# An antibody Fv against the HicB family antitoxin of Ligilactobacillus salivarius

An arginine on a loop gives this site on the HicB family antitoxin of Ligilactobacillus salivarius a distinctive positive charge, in a surface that otherwise includes an acidic helical face, short strands and several hydrophobic side chains. The binder is an antibody Fv, numbered sequentially along each chain. Nothing here is measured in the laboratory: all structures and outcomes are computed predictions.

Target sequence: MQEVMSYRGYKGTIEYSLEDNVLHGEVLGIRSLLSYEGNTLQELKDDFEDTIDDYFECCKNHNMTPEKPYKQNIVINLEPDL

Starting design: VH: DVQLQESGPSLVKPSQTLSLTCSVTGDSSISPAGSWIRKFPGNRLEYMGYVYYDGDTDYNPSLKSRISITRDTSKNQYYLDLNSVTTEDTATYYCANGSPEYWGQGTLVTVSA VL: DIVLTQSPATLSVTPGNSVSLSCRASQSIARFVHWYQQKSHESPRLLIKAARSNVSGIPSRFSGSGSGTDFTLSINSVETEDFGMYFCQQAFNVPFTFGGGTKLEIK

Computed backbone of the complex, before any changes:
């Protein structure tokens, strides 16, 4: 339901911080705590992809297989709060 | 926003099991999932483990056979059980969620005879 | 396990001056470090995500930098409310271990 970004089999959220006037998000479905940000949607997308690339390289350097995301429907409530 | 609150005993005897509850309130879109983190005297923080939205867990290997983190979705709670405690387990225990962005206020647990 | 070493253990500063706190990882963790502040009698507060990403509601005088093994938290023009403990946490892989902390205190 909510728009998410996808890259190399990973999905990432799109959030807006009004206080900091910045877009940010987190990679979904894995245990690692991967976050990214950008001032524009394009910058956010670039940083999301860079984050995933960094994760893969970090896994390689640690002789680890990157964790596959859960296939669960990651449903973010898009309805107004009640 | 999400609010977390730890509850449980403040005093536990050696060799017993320390059992704590984290109650999650606020934004109803968040399932009871999160971590336990403790702070020892001397200001050292230790990540203890995490229970995920699907019930899977990850534990700090240093606590391997002694720790169990479980949850009850109907009560919006998750739990810490730490078996066979010693005085070295005396600490302030926090539950936390997010990156973790949200922390409980912490509960001091003293292990002494 | 990935070990994080923070230095110095204690840093004394006069308010208004700027400081830098160091966190070094035992293995490269790319950008995957978070920074926390903990004042006396309070829970930890997330300051910086992914080495340099700002967290909503955190004053702009806090900034983070670094990648790989060497990470820095900078506080520009320290205020009296900034005194307390500062921790880094690796965010790459379980267990998500913390550094030993740096105590920031008034000079």

In the starting model, VH Y52, D56 and D58 gather around target R31. VL R31, F32 and F92 meet the helical face, while the second VL loop lies near target S35 and E37. Each mutant is built on, and compared with, the best design so far, called the reference.

## VH D58N with VL S53V and V55F

VH D58N with VL S53V and V55F is predicted to impair binding. The neutral N58 still touches target R31 but cannot keep the aspartate's salt bridge. VL V53 retains contact with target E37, and VL F55 finds no steady partner. The pose shifts, separating VH Y52 and D56 from target R31 and bringing VH D1 near the like-charged target E19. Lost charge pairing may contribute, although no substitution is isolated.

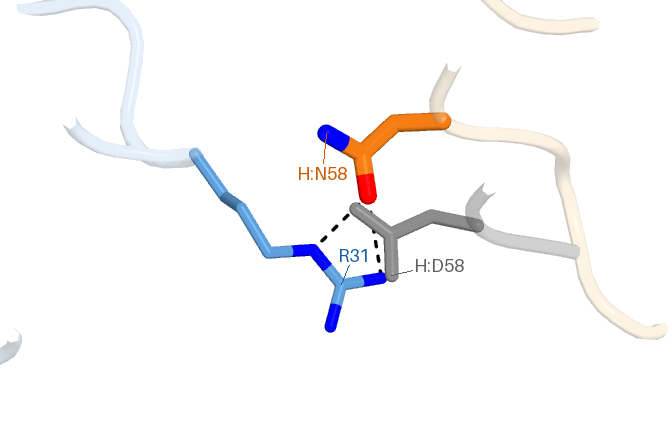
VH D58N beside target R31, with the old side chain gray, the new one orange and target residues blue. Each close-up shows one of several predicted models, with close polar atoms joined by dashes; the text counts only contacts that most of the models share.

## VL R31S and R52K

In the computational screen, VL R31S with R52K is predicted to weaken binding greatly. In the reference, VL R31 forms salt bridges with target D47 and D54 and a hydrogen bond with target T51, whereas VL R52 only grazes target E37. The mutant cannot be placed reliably. Serine has neither the reach nor the charge to bridge these aspartates, making it the likelier cause.

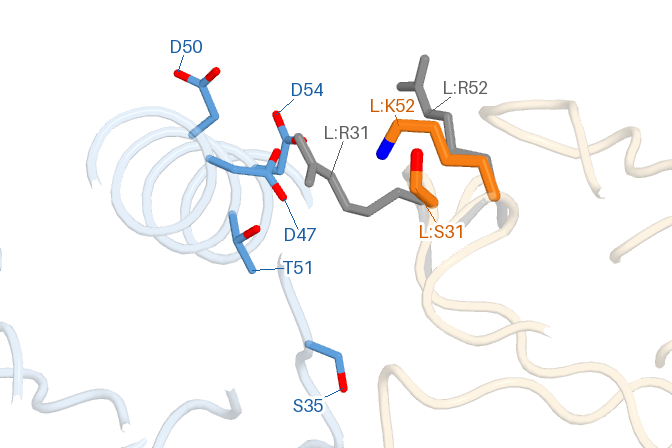
VL R31S and R52K with target S35, D47, D50, T51 and D54.

## VL S53D and F92Y

The modelled complex bearing VL S53D and F92Y is likely far looser than that of the reference. VL F92 normally rests against target Y55, C58, C59, H62 and M64, its backbone hydrogen-bonded to target S32. No dependable pose emerges for the mutant. A hydroxyl may fit poorly in this largely hydrophobic patch, and an aspartate replacing VL S53 may repel neighboring target E37.

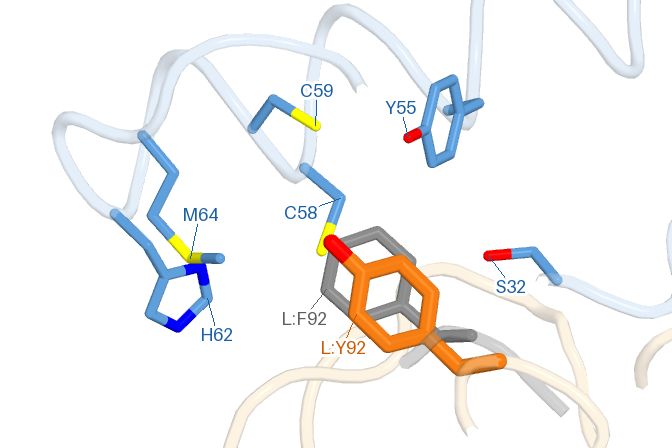
VL F92Y with target S32, Y55, C58, C59, H62 and M64.

## VH D54I with VL F32L and K49T

Following VH D54I with VL F32L and K49T, the binder is expected to hold the target much less tightly. The original residues contact target Y70 (VH D54), target L34, T51, D54 and Y55 (VL F32), and target S35 (VL K49). The mutant's placement is uncertain. Leucine may cover the helical face less well than a flat ring, but any of these changes could be responsible.

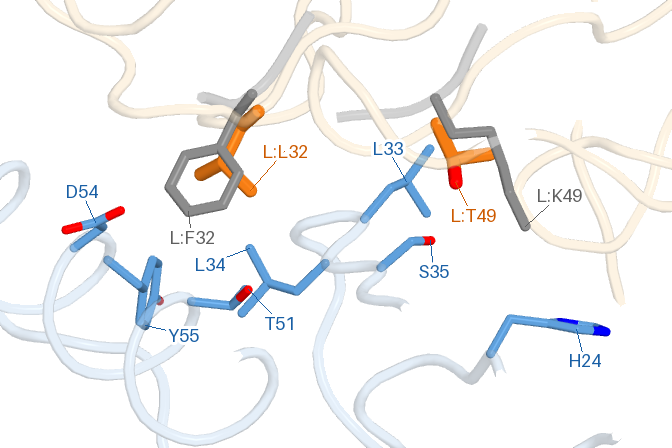
VL F32L and K49T with target H24, L33, L34, S35, T51, D54 and Y55.

## VH D56H and VL S56H

One would expect the VH D56H, VL S56H mutant to bind about as tightly as the reference. VH H56 exchanges a salt bridge with target R31 for a hydrogen bond. VL H56 leans on target S17, giving up hydrogen bonds to target S17 and D20, and VL G57 loses its bond to target E19. These polar contacts appear replaceable, and the reference is kept.

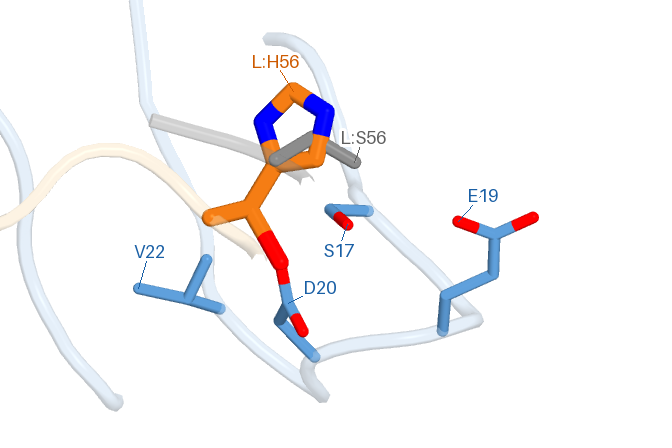
VL S56H with target S17, E19, D20 and V22.

## VL R31Q and N54I

VL R31Q with N54I renders the binder far less potent in the prediction, and no trustworthy pose results. VL N54 has only marginal contact with target D20 and E37 to lose. Glutamine can donate hydrogen bonds, but, like serine, cannot replace the salt bridges from VL R31 to target D47 and D54. Together these mutants suggest that positive charge matters here.

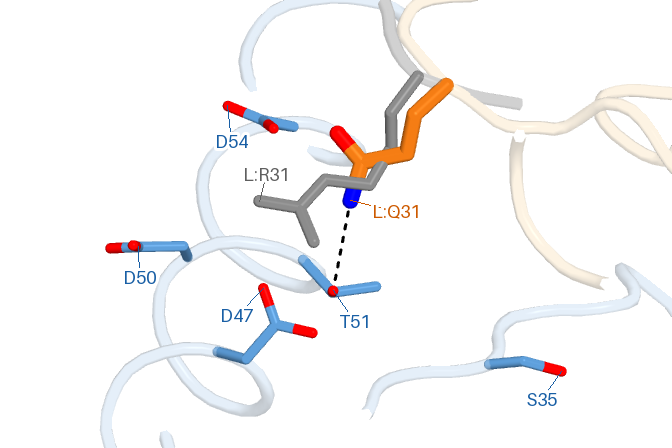
VL R31Q with target S35, D47, D50, T51 and D54.

## VL F32Y, K49Y and F92R

VL F32Y, K49Y and F92R together are predicted to impair binding severely, leaving the complex without a reliable model. The phenylalanines that flank target Y55 both become more polar, and a bulky ring replaces the lysine beside target S35. Placing arginine against the hydrophobic patch at target C58 and M64 seems especially costly, though its share cannot be separated.

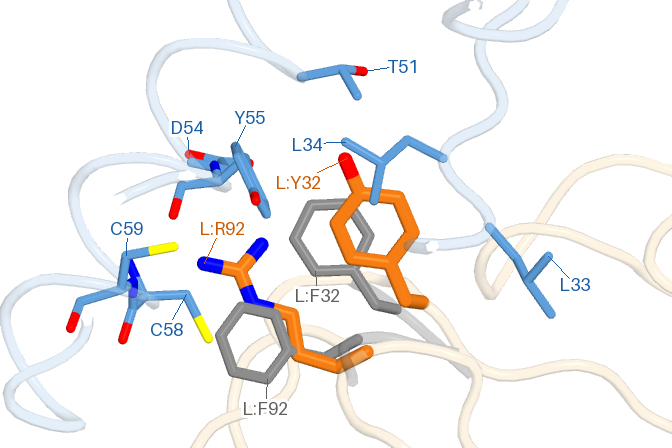
VL F92R and F32Y, laid onto the earlier design's pose, with target L33, L34, T51, D54, Y55, C58 and C59.

## VH Y52F and VL N93V

VH Y52F with VL N93V is predicted to strengthen binding, and this mutant becomes the reference. The partners are unchanged: VH F52 lies against target R31, and VL V93 against target M64. Both substitutions remove polar groups, and valine plausibly suits a methionine better than asparagine does. The contacts do not show which matters more.

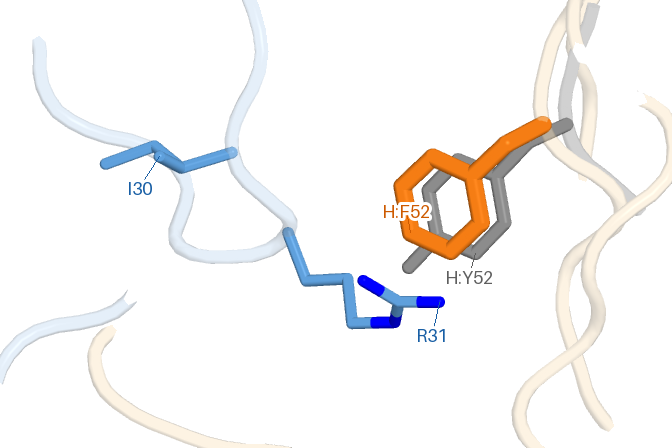
VH Y52F with target I30 and R31.

## VH F52Y and VL F96L

The modelled complex with VH F52Y and VL F96L is likely looser than the reference complex. The restored tyrosine adds a hydrogen bond to target R31 and contact with target Y70, but the smaller VL L96 keeps only target L33, losing S32. Salt bridges from VH D56 to target R31 and from VL R52 to target D47, both present in the reference, also disappear. The new contacts apparently fail to compensate.

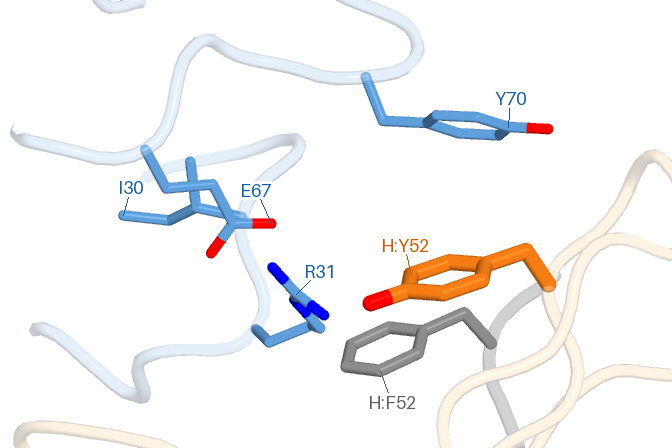
VH F52Y with target I30, R31, E67 and Y70.

## VH D56S and VL I29T

Following VH D56S and VL I29T, the binder is expected to bind less tightly. VH S56 replaces the salt bridge to target R31 with a hydrogen bond, and VL T29, like isoleucine, scarcely reaches target C58. Since histidine at VH 56 is tolerated, lost charge alone is an unconvincing explanation. A polar residue at VL 29 may instead unsettle its loop.

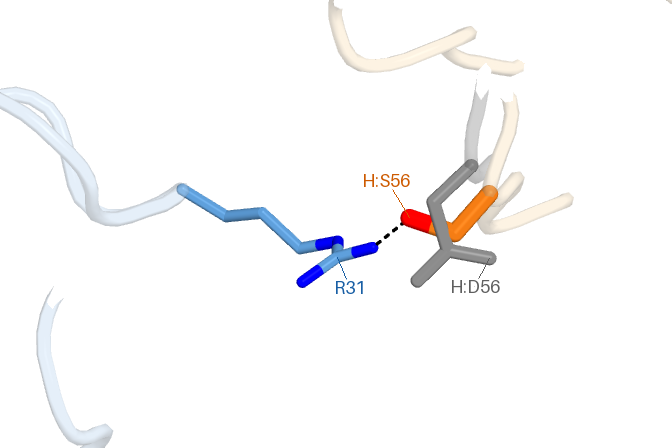
VH D56S beside target R31.

## VL R52H, F92L and F96W

One would expect the VL R52H, F92L, F96W mutant to bind far more weakly. VL H52 loses the salt bridge to target D47. VL L92 retains the backbone bond to target S32 and contact with target Y55 and C58, but no longer reaches C59, H62 or M64. VL W96 leaves target S32 and L33 for R31, which loses its salt bridge with VH D58. The damage appears widely distributed.

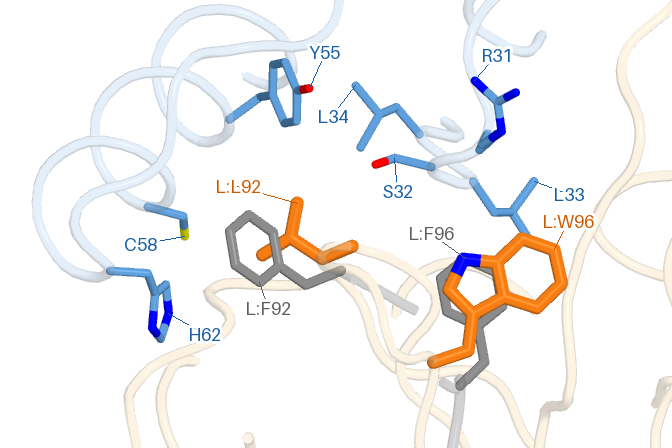
VL F92L and F96W with target R31, S32, L33, L34, Y55, C58 and H62.

## VH D58S and VL I29N

VH D58S with VL I29N renders the binder much less potent, according to the prediction. VH S58 offers target R31 only a hydrogen bond in place of a salt bridge and close packing, and VH Y53 loses target Y70. VL N29 remains marginal to target C58. The result echoes both VH D58N and VL I29T, so lost charge and added loop polarity may each contribute.

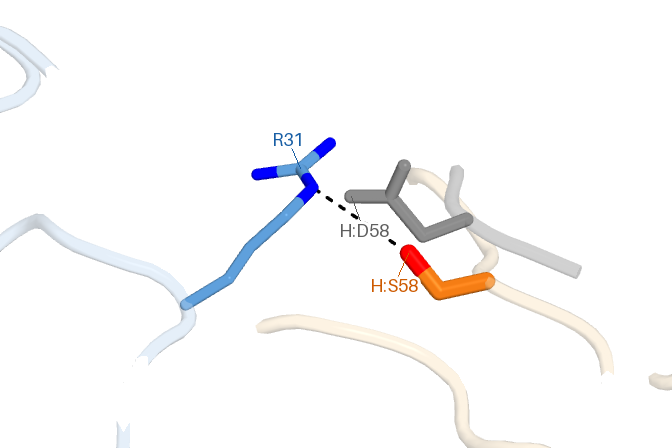
VH D58S beside target R31.

## VH A33Y and VL S53I

VH A33Y with VL S53I is predicted to improve binding, and both are carried forward. VL I53 extends along target S35, Y36 and E37, where serine meets only E37. VH 33 has no steady contact before or after. Broader coverage of the strand is the visible gain, perhaps requiring more reach than the earlier valine offers, but an indirect effect of the tyrosine remains possible.

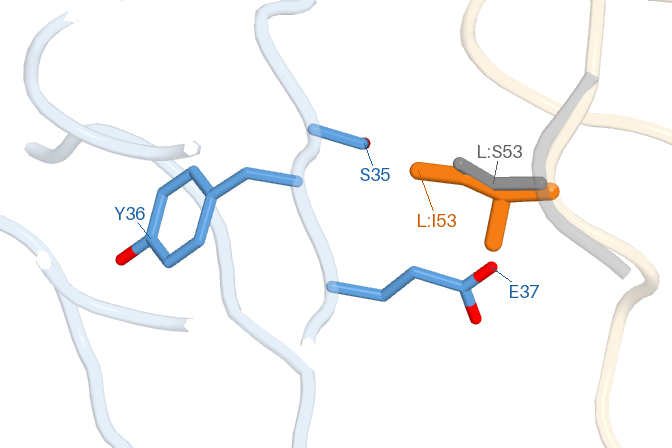
VL S53I with target S35, Y36 and E37.

## VH F52E, Y53R and G98S

In the screen, VH F52E, Y53R and G98S are predicted to leave binding essentially unchanged, so the reference stands. VH E52 trades ring contacts with target I30 and R31 for a salt bridge to R31. VH R53 only brushes target Y70, on which the tyrosine rests, and VH 98 stays at the fringe of target L33. Gains and losses may cancel.

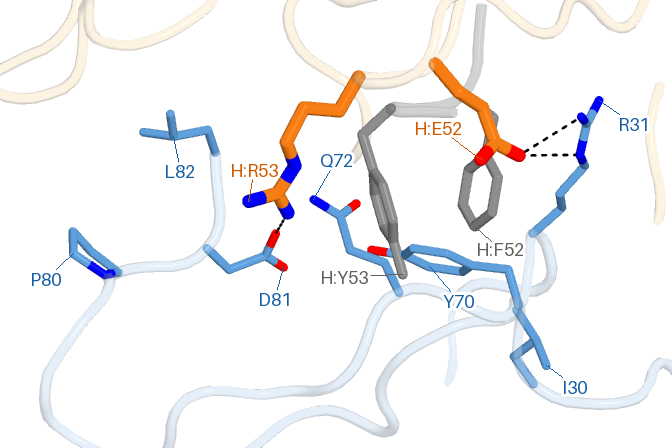
VH Y53R and F52E with target I30, R31, Y70, Q72, P80, D81 and L82.

## VH F52E and VL I29L

The modelled complex bearing VH F52E and VL I29L is likely about as tight as that of the reference, which is retained. VH E52 now pairs with target R31 and K71 and hydrogen-bonds to target Y70, while VH Y53 and D54 lose Y70. VL L29 hardly touches target C58, but VL A30 gains target D54 and VL F32 gains C58. Additional contacts thus need not mean stronger predicted binding.

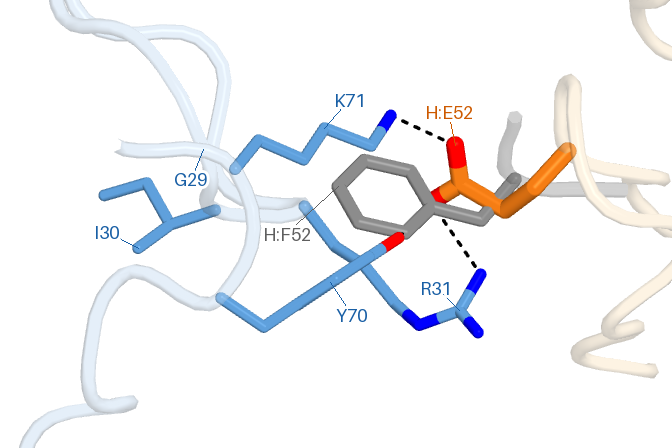
VH F52E with target G29, I30, R31, Y70 and K71.

## VH G98S and P100L with VL I29L

Following VH G98S and P100L with VL I29L, the binder is expected to bind more tightly, and it becomes the reference. VH S98 and VL L29 remain marginal to the interface, and VH 100 has no steady contact as proline or leucine. Nevertheless, VL A30, R31 and F32 gain packing against target D54, T51 and C58, respectively, while VH F52 leaves target I30 and R31. The benefit is presumably indirect, perhaps through loop conformation, and cannot be assigned to one substitution.

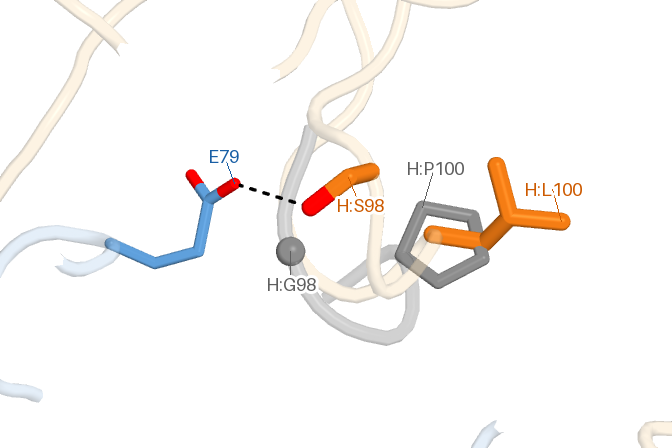
VH G98S and P100L with target E79, the old binder laid onto the new pose.

## The resulting design and the preferences of the site

This last mutant is the best overall, with a confidently modelled interface and far stronger predicted binding than the start. It carries VH A33Y, Y52F, G98S and P100L, and VL I29L, S53I and N93V.

Final design: VH: DVQLQESGPSLVKPSQTLSLTCSVTGDSSISPYGSWIRKFPGNRLEYMGYVFYDGDTDYNPSLKSRISITRDTSKNQYYLDLNSVTTEDTATYYCANSSLEYWGQGTLVTVSA VL: DIVLTQSPATLSVTPGNSVSLSCRASQSLARFVHWYQQKSHESPRLLIKAARINVSGIPSRFSGSGSGTDFTLSINSVETEDFGMYFCQQAFVVPFTFGGGTKLEIK

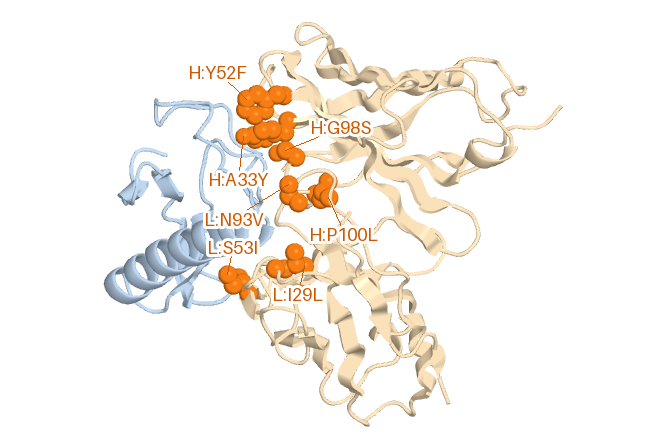
The final complex, with the target pale blue, the binder pale orange and side chains that differ from the start as orange spheres.

The predictions favor an interface carried largely by VL: arginine at VL 31 against target D47 and D54, and phenylalanines at VL 32 and 92 around target Y55 and C58. They also favor keeping VL F96 on target L33, and VL K49 and R52, which in the final model pair with target E26 and with E37 and D47, respectively. Aliphatic side chains appear to suit VL 29, VL 93 beside target M64, and VL 53, where isoleucine spans the strand. On VH, aspartate at 58 is preferred opposite target R31, while position 52 accepts phenylalanine or glutamate.

Because substitutions are always tested in groups, these assignments remain inferences. The changes to avoid, on this evidence, are neutralizing VL R31 or VH D58, shrinking or adding polarity to VL F32 and F92, and making VL 29 polar or VL 53 acidic.